Q: The target is an OsmC family peroxiredoxin from Actinomycetes: MGRLEIERVGEHEFAGRNERGATVRVGRDGAPDAFSPGELMHLAAAACVAVTVEELVTRRAGADARVVATTEHTGGVTEYDKVEITLEADLSFLDDATRARVLKAMRIAVDRQCSVSRTLKQGIPVELTIDATDRSCAA

The starting minibinder is: GLHYRVWIDLDAGRVTVEFYREDDGRRDGTYYVDFTAYYNDDGDIIIEAPDDNINITDFYDLYIVLEAEYGRDYDIDVDVDDDGRPYIRLRRKQ

Computed backbone of the complex, before any changes:
């Protein structure tokens, strides 16, 4: 994974980018047309699930199959004590036994292969260095 | 839908799966995937990717195939080795 950057581009407004030209708008909670940091964390977890199981769905349901992963707030506390992900994919055309096997495979694949989910379950240190002498240009 | 055939050759240490789609009597997209197979010290069958280039979805499709074909007689589990590679273990049911 290459370098990622978040740069201030206005009042309460940030632009994120990778080295391949992808961008994302970032703001505070409730900012229009932008993600908050918490939303990006939840979206990364949902995206990891969806990417991991995508082809298990599309190989059976076809290339145009809809695969949607959503997260839900449980309400109450603002800290990151739980991320709930719901995967929506129509496999109703499969018989019950086949569908059960596919669903079990999807759960195992997420549990074994999804690095974002595994990292969240483990917890990892976050280290901060502040360089207050760096002369960076305003974007 | 998705169709498959599986061949298991433990003397050669190989499992081969043929995947194809068939819609309205027309076959589409046939391809073959090979996996390494061997017995562990407990007599269980271990199946794993032959190298690091395997498509992860092919591996989990193999798991689904094995559950369909052998799930009555075997407990079939997926785990991950120390290098992060998935493997399948087939253990005869008691």
């Amino acid at each position: 994974m290459g370098r990622l950057e978040i740069e201030r581009v206005g009042e309460h407004e940030f632009a994120g980018r990778n080295e391949r030209g992808a961008t994302v708008r970032v703001g505070r909670d409730g900012a229009p047309d932008a993600f908050s940091p918490g939303e990006l964390m939840h979206l990364a977890a949902a995206a990891c699930v969806a990417v991991t199981v995508e082809e298990l769905v599309t190989r059976r349901a076809g290339a145009d199959a809809r695969v949607v992963a959503t997260t839900e707030h449980t309400g109450g506390v603002t800290e990151y004590d739980k991320v709930e992900i719901t995967l929506e994919a129509d496999l109703s055309f499969l018989d019950d036994a086949t569908r059960a096997r596919v669903l079990k495979a999807m759960r195992i694949a997420v549990d074994r292969q999804c690095s974002v989910s595994r990292t969240l379950k483990q917890g990892i240190p976050v280290e901060l260095t502040i360089d207050a002498t760096d002369r960076s240009c305003a974007a | 839908g998705l169709h498959y055939r599986v061949w298991i050759d433990l003397d050669a240490g190989r499992v081969t799966v043929e995947f194809y789609r068939e819609d309205d009597g027309r076959r589409d997209g046939t391809y073959y995937v090979d996996f390494t197979a061997y017995y562990n010290d407990d007599g269980d069958i271990i199946i794993e990717a032959p190298d690091d280039n395997i498509n992860i979805t092919d591996f989990y499709d193999l798991y689904i195939v094995l559950e369909a074909e052998y799930g009555r007689d075997y407990d079939i589990d997926v785990d991950v080795d120390d290098d992060g590679r998935p493997y399948i273990r087939l253990r005869r049911k008691q």

A: Every structure and binding outcome here is predicted rather than measured.

Q: What is the expected outcome of the binder edits R21Q, Y31W and T57R?

A: Likely much impaired relative to the start. Binder R57 gains a salt bridge to target E55 but gives up threonine's packing against L56 and R59. The pose shifts, and binder Y60 loses its hydrogen bond to target Q113. Arginine may be too long here.

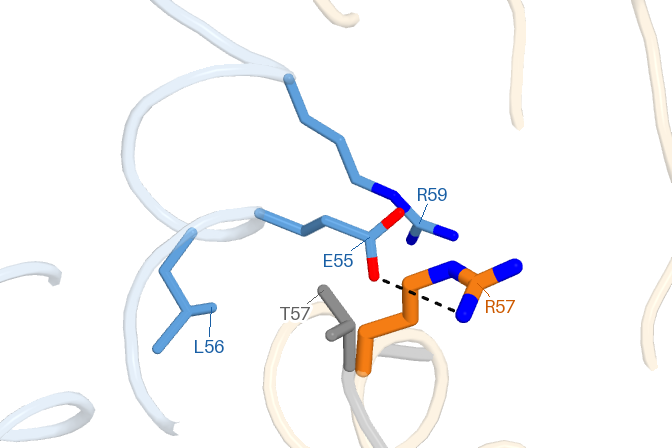
T57R beside target E55, L56 and R59, with the old side chain gray, the new orange and target residues blue. These views use one predicted model apiece and draw its polar contacts as dashes; the text counts only contacts that most of the models share.

Q: Is the L2F, R21K, N55Y mutant a stronger binder than the incumbent?

A: No, predicted weaker. Binder F2 lies against target R59 instead of R60, and K21 drops arginine's hydrogen bond to the target R59 backbone. Binder Y55 makes no lasting contact, and Y60 again loses its hydrogen bond.

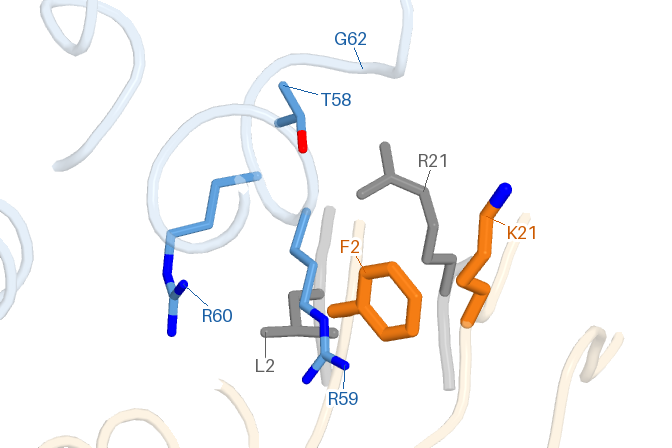
L2F and R21K near target R59 and R60.

Q: How would you describe the impact of R21I, Y60R, E67P and P86D?

A: Strongly negative, most likely. No reliable pose emerges. Arginine probably suits the nonpolar patch of target L56, I108 and A109 poorly, while proline removes the acid that pairs with target K104 and may distort the binder's helix.

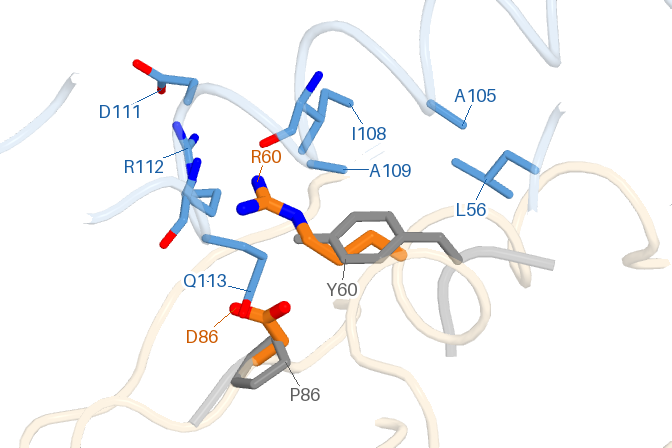
Y60R and P86D overlaid on the incumbent's pose, near target L56, I108 and Q113.

Q: What should H3K, N55S and V80L do to binding?

A: Likely improve it, so this becomes the incumbent. Binder L80 rests against target R112 as valine does, perhaps fitting its nonpolar stem better. Binder K3 has no stable contact and S55 only grazes target R59, so the cause is unclear.

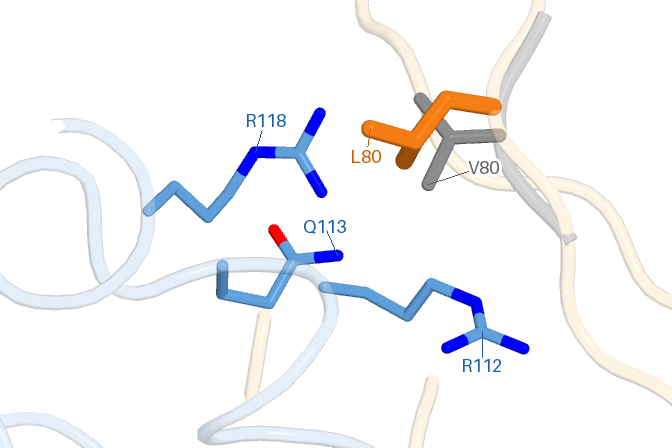
V80L beside target R112, Q113 and R118.

Q: Do L2H, Y60V and D79E strengthen binding?

A: No, it is predicted to be far weaker. Binder V60 keeps some nonpolar packing but loses target A109 and Q113, H2 leaves target R60, and E79 makes no lasting contact. Hydrogen bonds from binder R21, Y31 and T57 also disappear.

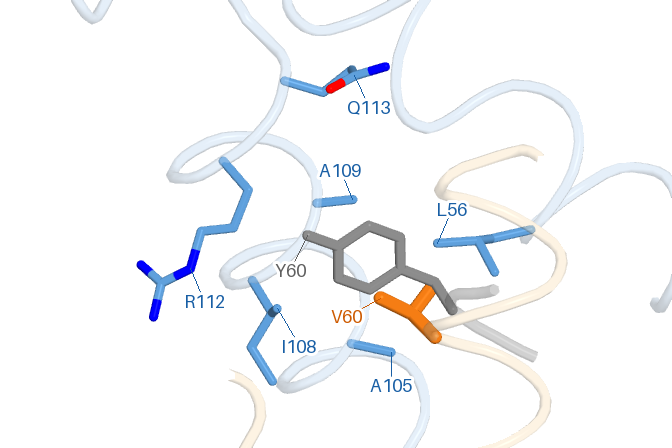
Y60V among target L56, I108, A109 and Q113.

Q: What impact do L2F, V6L, D41S and Y63F have?

A: Positive, most likely, and all four carry forward. Binder F2 covers target R59 as well as R60, while F63 adds target K104 to A105 and I108. Binder L6 and S41 have no stable target contacts. Broader aromatic packing is a plausible cause, though no edit is isolated.

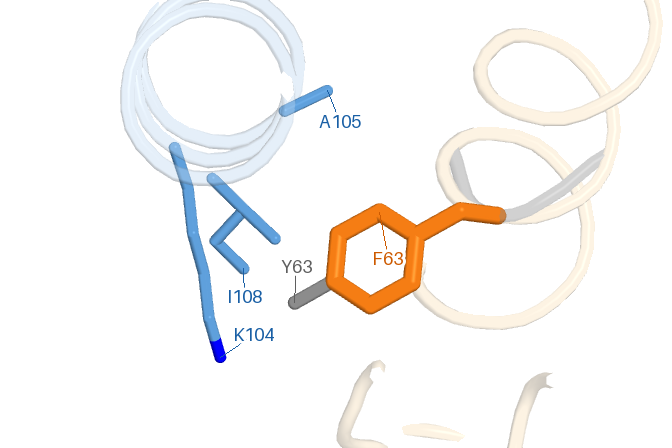
Y63F beside target K104, A105 and I108.

Q: What is the expected outcome of D61E, I64L and E67Q?

A: Likely much impaired. Binder E61 retains salt bridges to target R59 and R60, and L64 keeps isoleucine's partners. Neutral Q67 loses the bridge to target K104, which may matter, and binder F2, T57 and F63 each shed some packing.

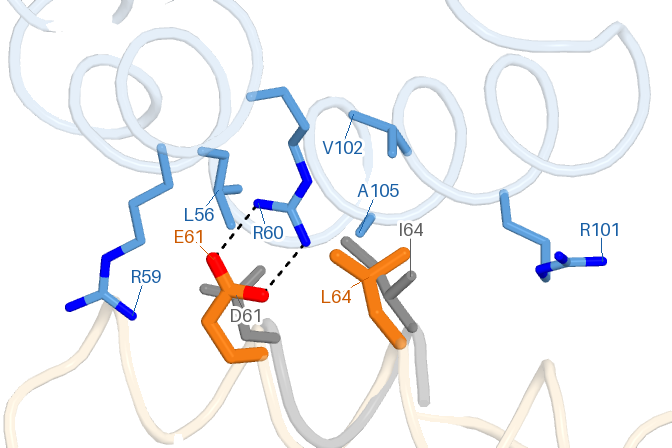
I64L and D61E near target R59, R60, R101 and V102.

Q: Is the D58Y, Y60L, P86L mutant stronger?

A: No, far weaker in the prediction. Binder Y58 trades a salt bridge with target R59 for packing, and L60 loses target L56 and Q113. Binder L86 only brushes the target, and new contacts elsewhere apparently fail to compensate.

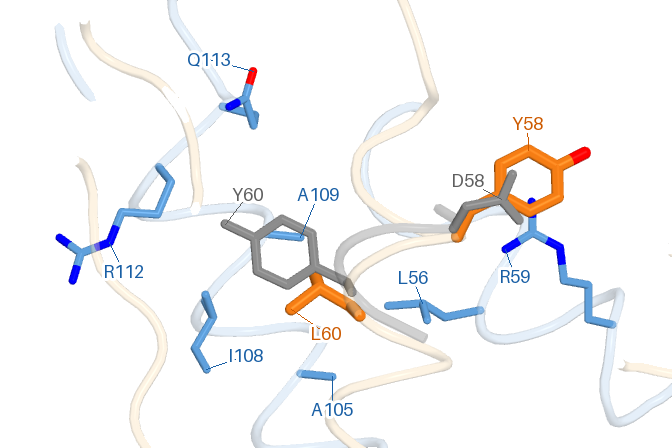
Y60L and D58Y near target L56, R59 and Q113.

Q: How do R21M, D58Y and Y60F affect binding?

A: Very negatively, most likely. Binder F60 preserves the nonpolar packing but lacks the hydroxyl that bonds to target Q113. Target R59 also loses its hydrogen bond from binder R21 and its bridge to D58, so the hydroxyl alone cannot be blamed.

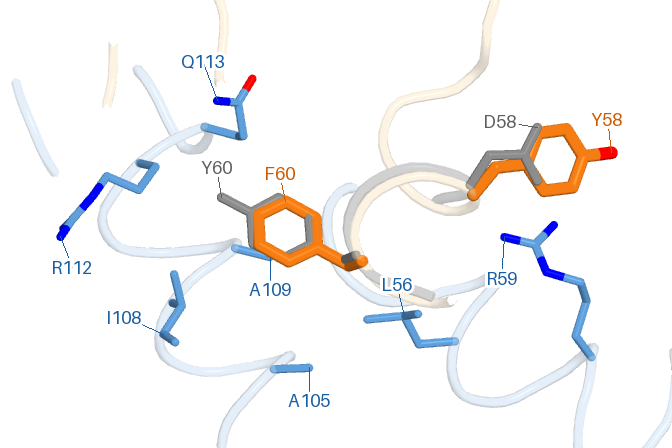
Y60F and D58Y near target R59, I108 and Q113.

Q: How should F2L, E22D and L80V compare with the incumbent?

A: Binding is likely impaired. Binder L2 touches target R60 but no longer R59, and R21 loses its hydrogen bond. Binder V80 still meets target R112, and D22 has no stable contact. The two reversions hint that at least one larger side chain helps.

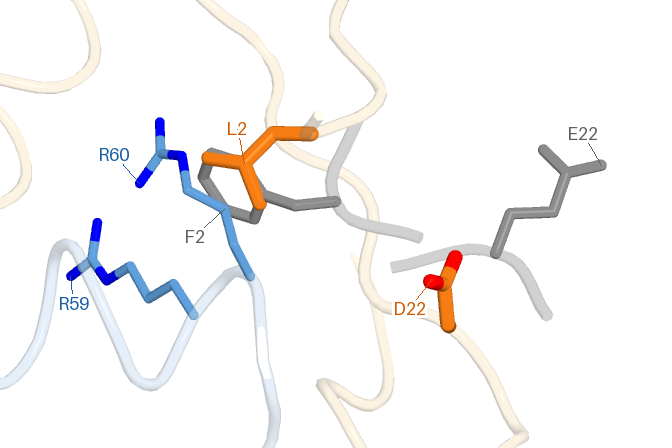
F2L and E22D with target R59 and R60.

Q: Does the F2I, Y31F, Y60K, F63I mutant bind more tightly?

A: No, it is predicted to be much weaker, with no dependable pose. Binder K60 would put charge against a nonpolar patch, and F31 lacks the hydroxyl that bonds to target R59, but these explanations are inferences.

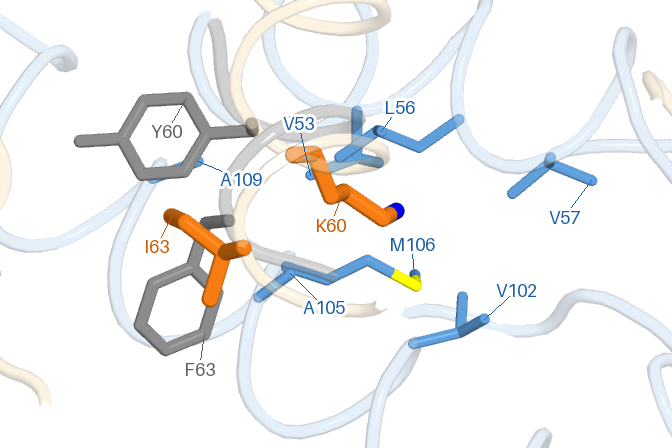
Y60K and F63I overlaid on the incumbent's pose, near target L56, A105 and A109.

Q: What is the impact of I76V, V78L and L80P?

A: Negative, most likely. Binder L78 keeps the backbone hydrogen bond to target R112 but loses packing against I108. Binder P80 only skims target R112 and may disturb its own strand, while V76 remains marginal.

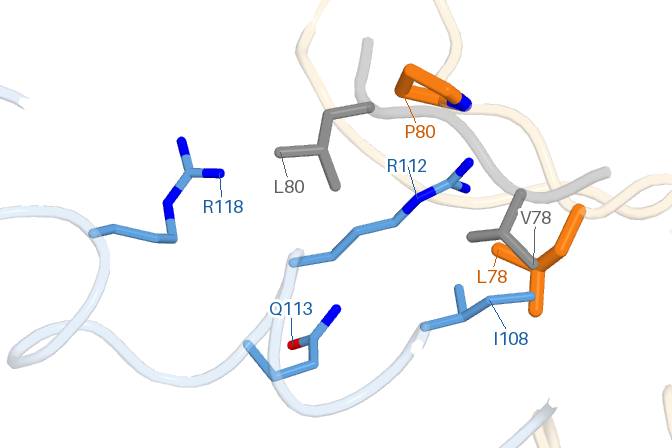
V78L and L80P beside target I108 and R112.

Q: What outcome is expected from D58E, Y60I and D61E?

A: Likely impaired binding. Both lengthened acids keep their salt bridges, but binder I60 loses target Q113, and binder T57 loses target E55 and L56. Preserving charge and nonpolar character seems insufficient.

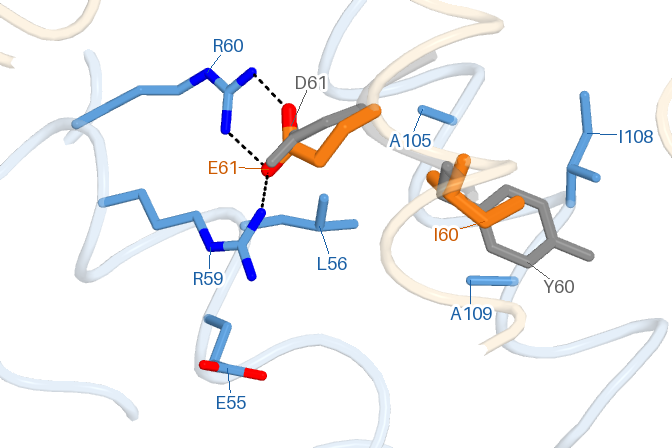
Y60I and D61E near target L56, R59, R60 and I108.

Q: Is the S55Q, Y60D, E67Y mutant stronger?

A: No, computed to be far weaker, and its placement is uncertain. Aspartate presumably cannot replace the ring's packing, and binder Y67 cannot form a salt bridge with target K104.

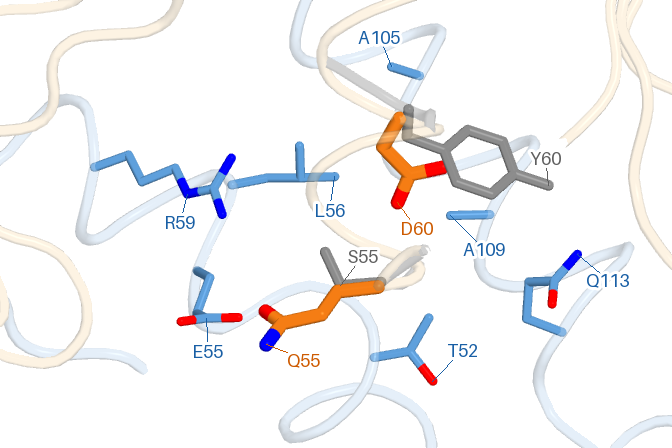
Y60D and S55Q overlaid on the incumbent's pose, near target E55, L56 and Q113.

Q: How would you describe the effect of F2L, R21Y, Y31Q and D58A?

A: Probably negative. Binder L2, Y21 and Q31 keep their predecessors' contacts, but A58 forfeits the salt bridge to target R59, and binder T57 stops packing there. The missing acid is a reasonable suspect.

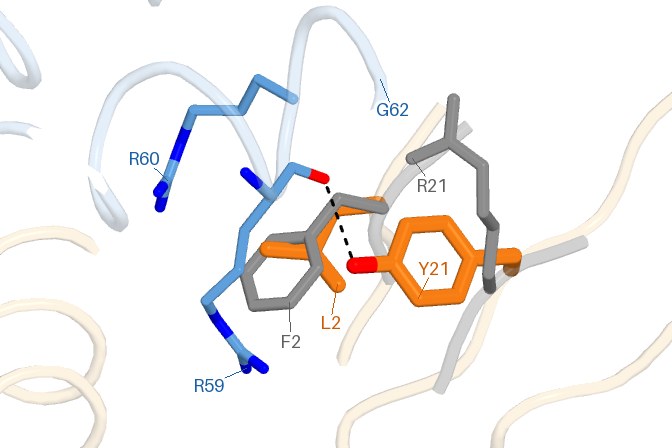
F2L and R21Y near target R59 and R60.

Q: What is the forecast for R21H, F63Y, I64L and D79Q?

A: Likely impaired binding. Binder H21, L64 and Q79 keep similar contacts, but Y63 loses target K104, and binder E67 and A68 stop packing against target R101. This end of the helix may sit less snugly.

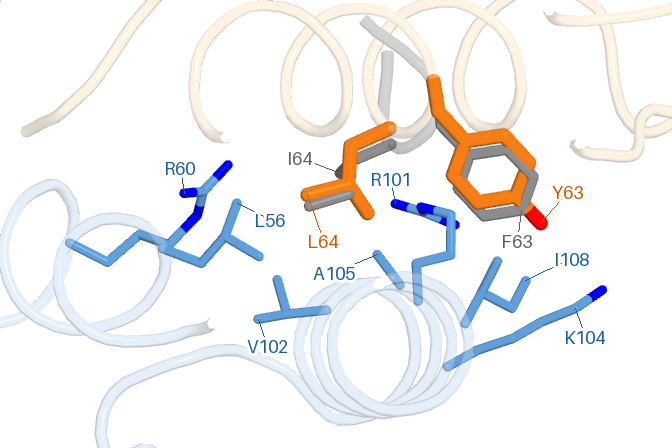
I64L and F63Y near target R101, K104 and A105.

Q: Do R21F, Y60E, L80F and P86V give a stronger binder?

A: No, a much weaker one is predicted. Without a trustworthy pose, contacts cannot explain it, though charge again replaces the ring of binder Y60.

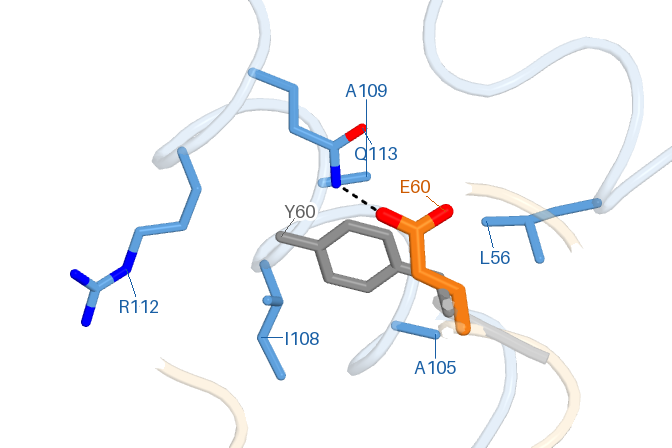
Y60E overlaid on the incumbent's pose, near target L56, I108 and Q113.

Q: What impact do N53S, I54T and V65L have?

A: Negative, most likely. None of these binder positions holds a stable target contact before or after. Binder R21 loses its hydrogen bond, suggesting an indirect effect that the contacts leave unexplained.

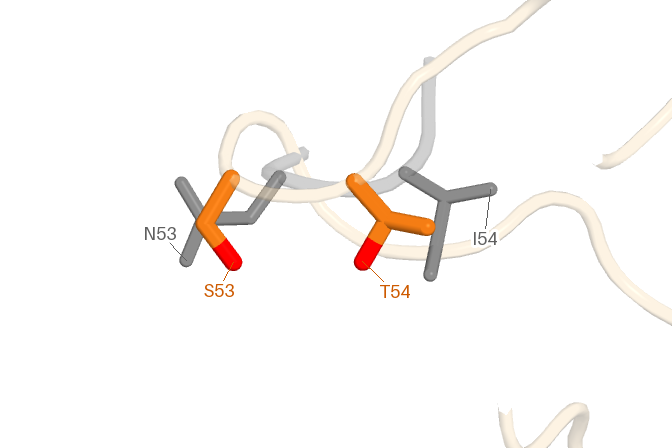
N53S and I54T, with no target residue near enough to draw.

Q: Which design comes out best overall?

A: The incumbent carrying L2F, H3K, V6L, D41S, N55S, Y63F and V80L, which is predicted to bind better than the start, with a confidently modelled interface: GFKYRLWIDLDAGRVTVEFYREDDGRRDGTYYVDFTAYYNSDGDIIIEAPDDNISITDFYDLFIVLEAEYGRDYDIDVDLDDDGRPYIRLRRKQ

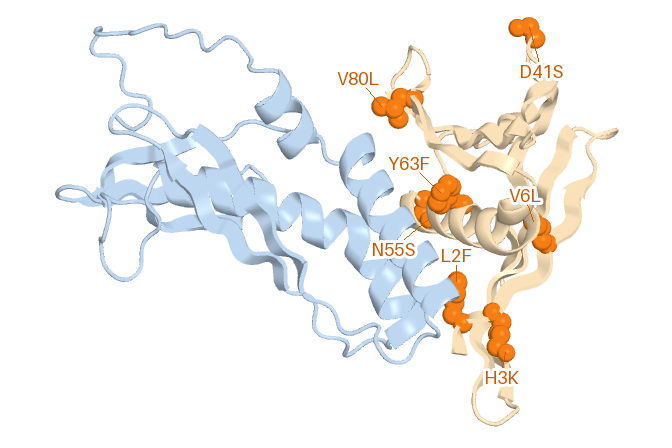
The final complex, with the target pale blue, the binder pale orange and side chains changed from the start as orange spheres.

Q: What does this target want from a binder?

A: The predictions favor a helix centered on binder Y60, whose ring covers target L56, I108 and A109 while its hydroxyl bonds to Q113. Nonpolar binder F63 and I64 extend that packing around target A105, and V78 and L80 meet target I108 and R112 from a strand.

Around this core, they favor acids facing basic residues: binder D58 and D61 at target R59, D61 also at target R60, and binder E67 at target K104. Compact binder T57 hydrogen-bonds to target E55, while aromatic F2 and the hydrogen-bonding R21 and Y31 gather around target R59.

They disfavor replacing binder Y60, especially with a charged residue, removing those acids, or putting proline in the contacting helix or strand. Because every mutant combines several edits, each preference remains an inference.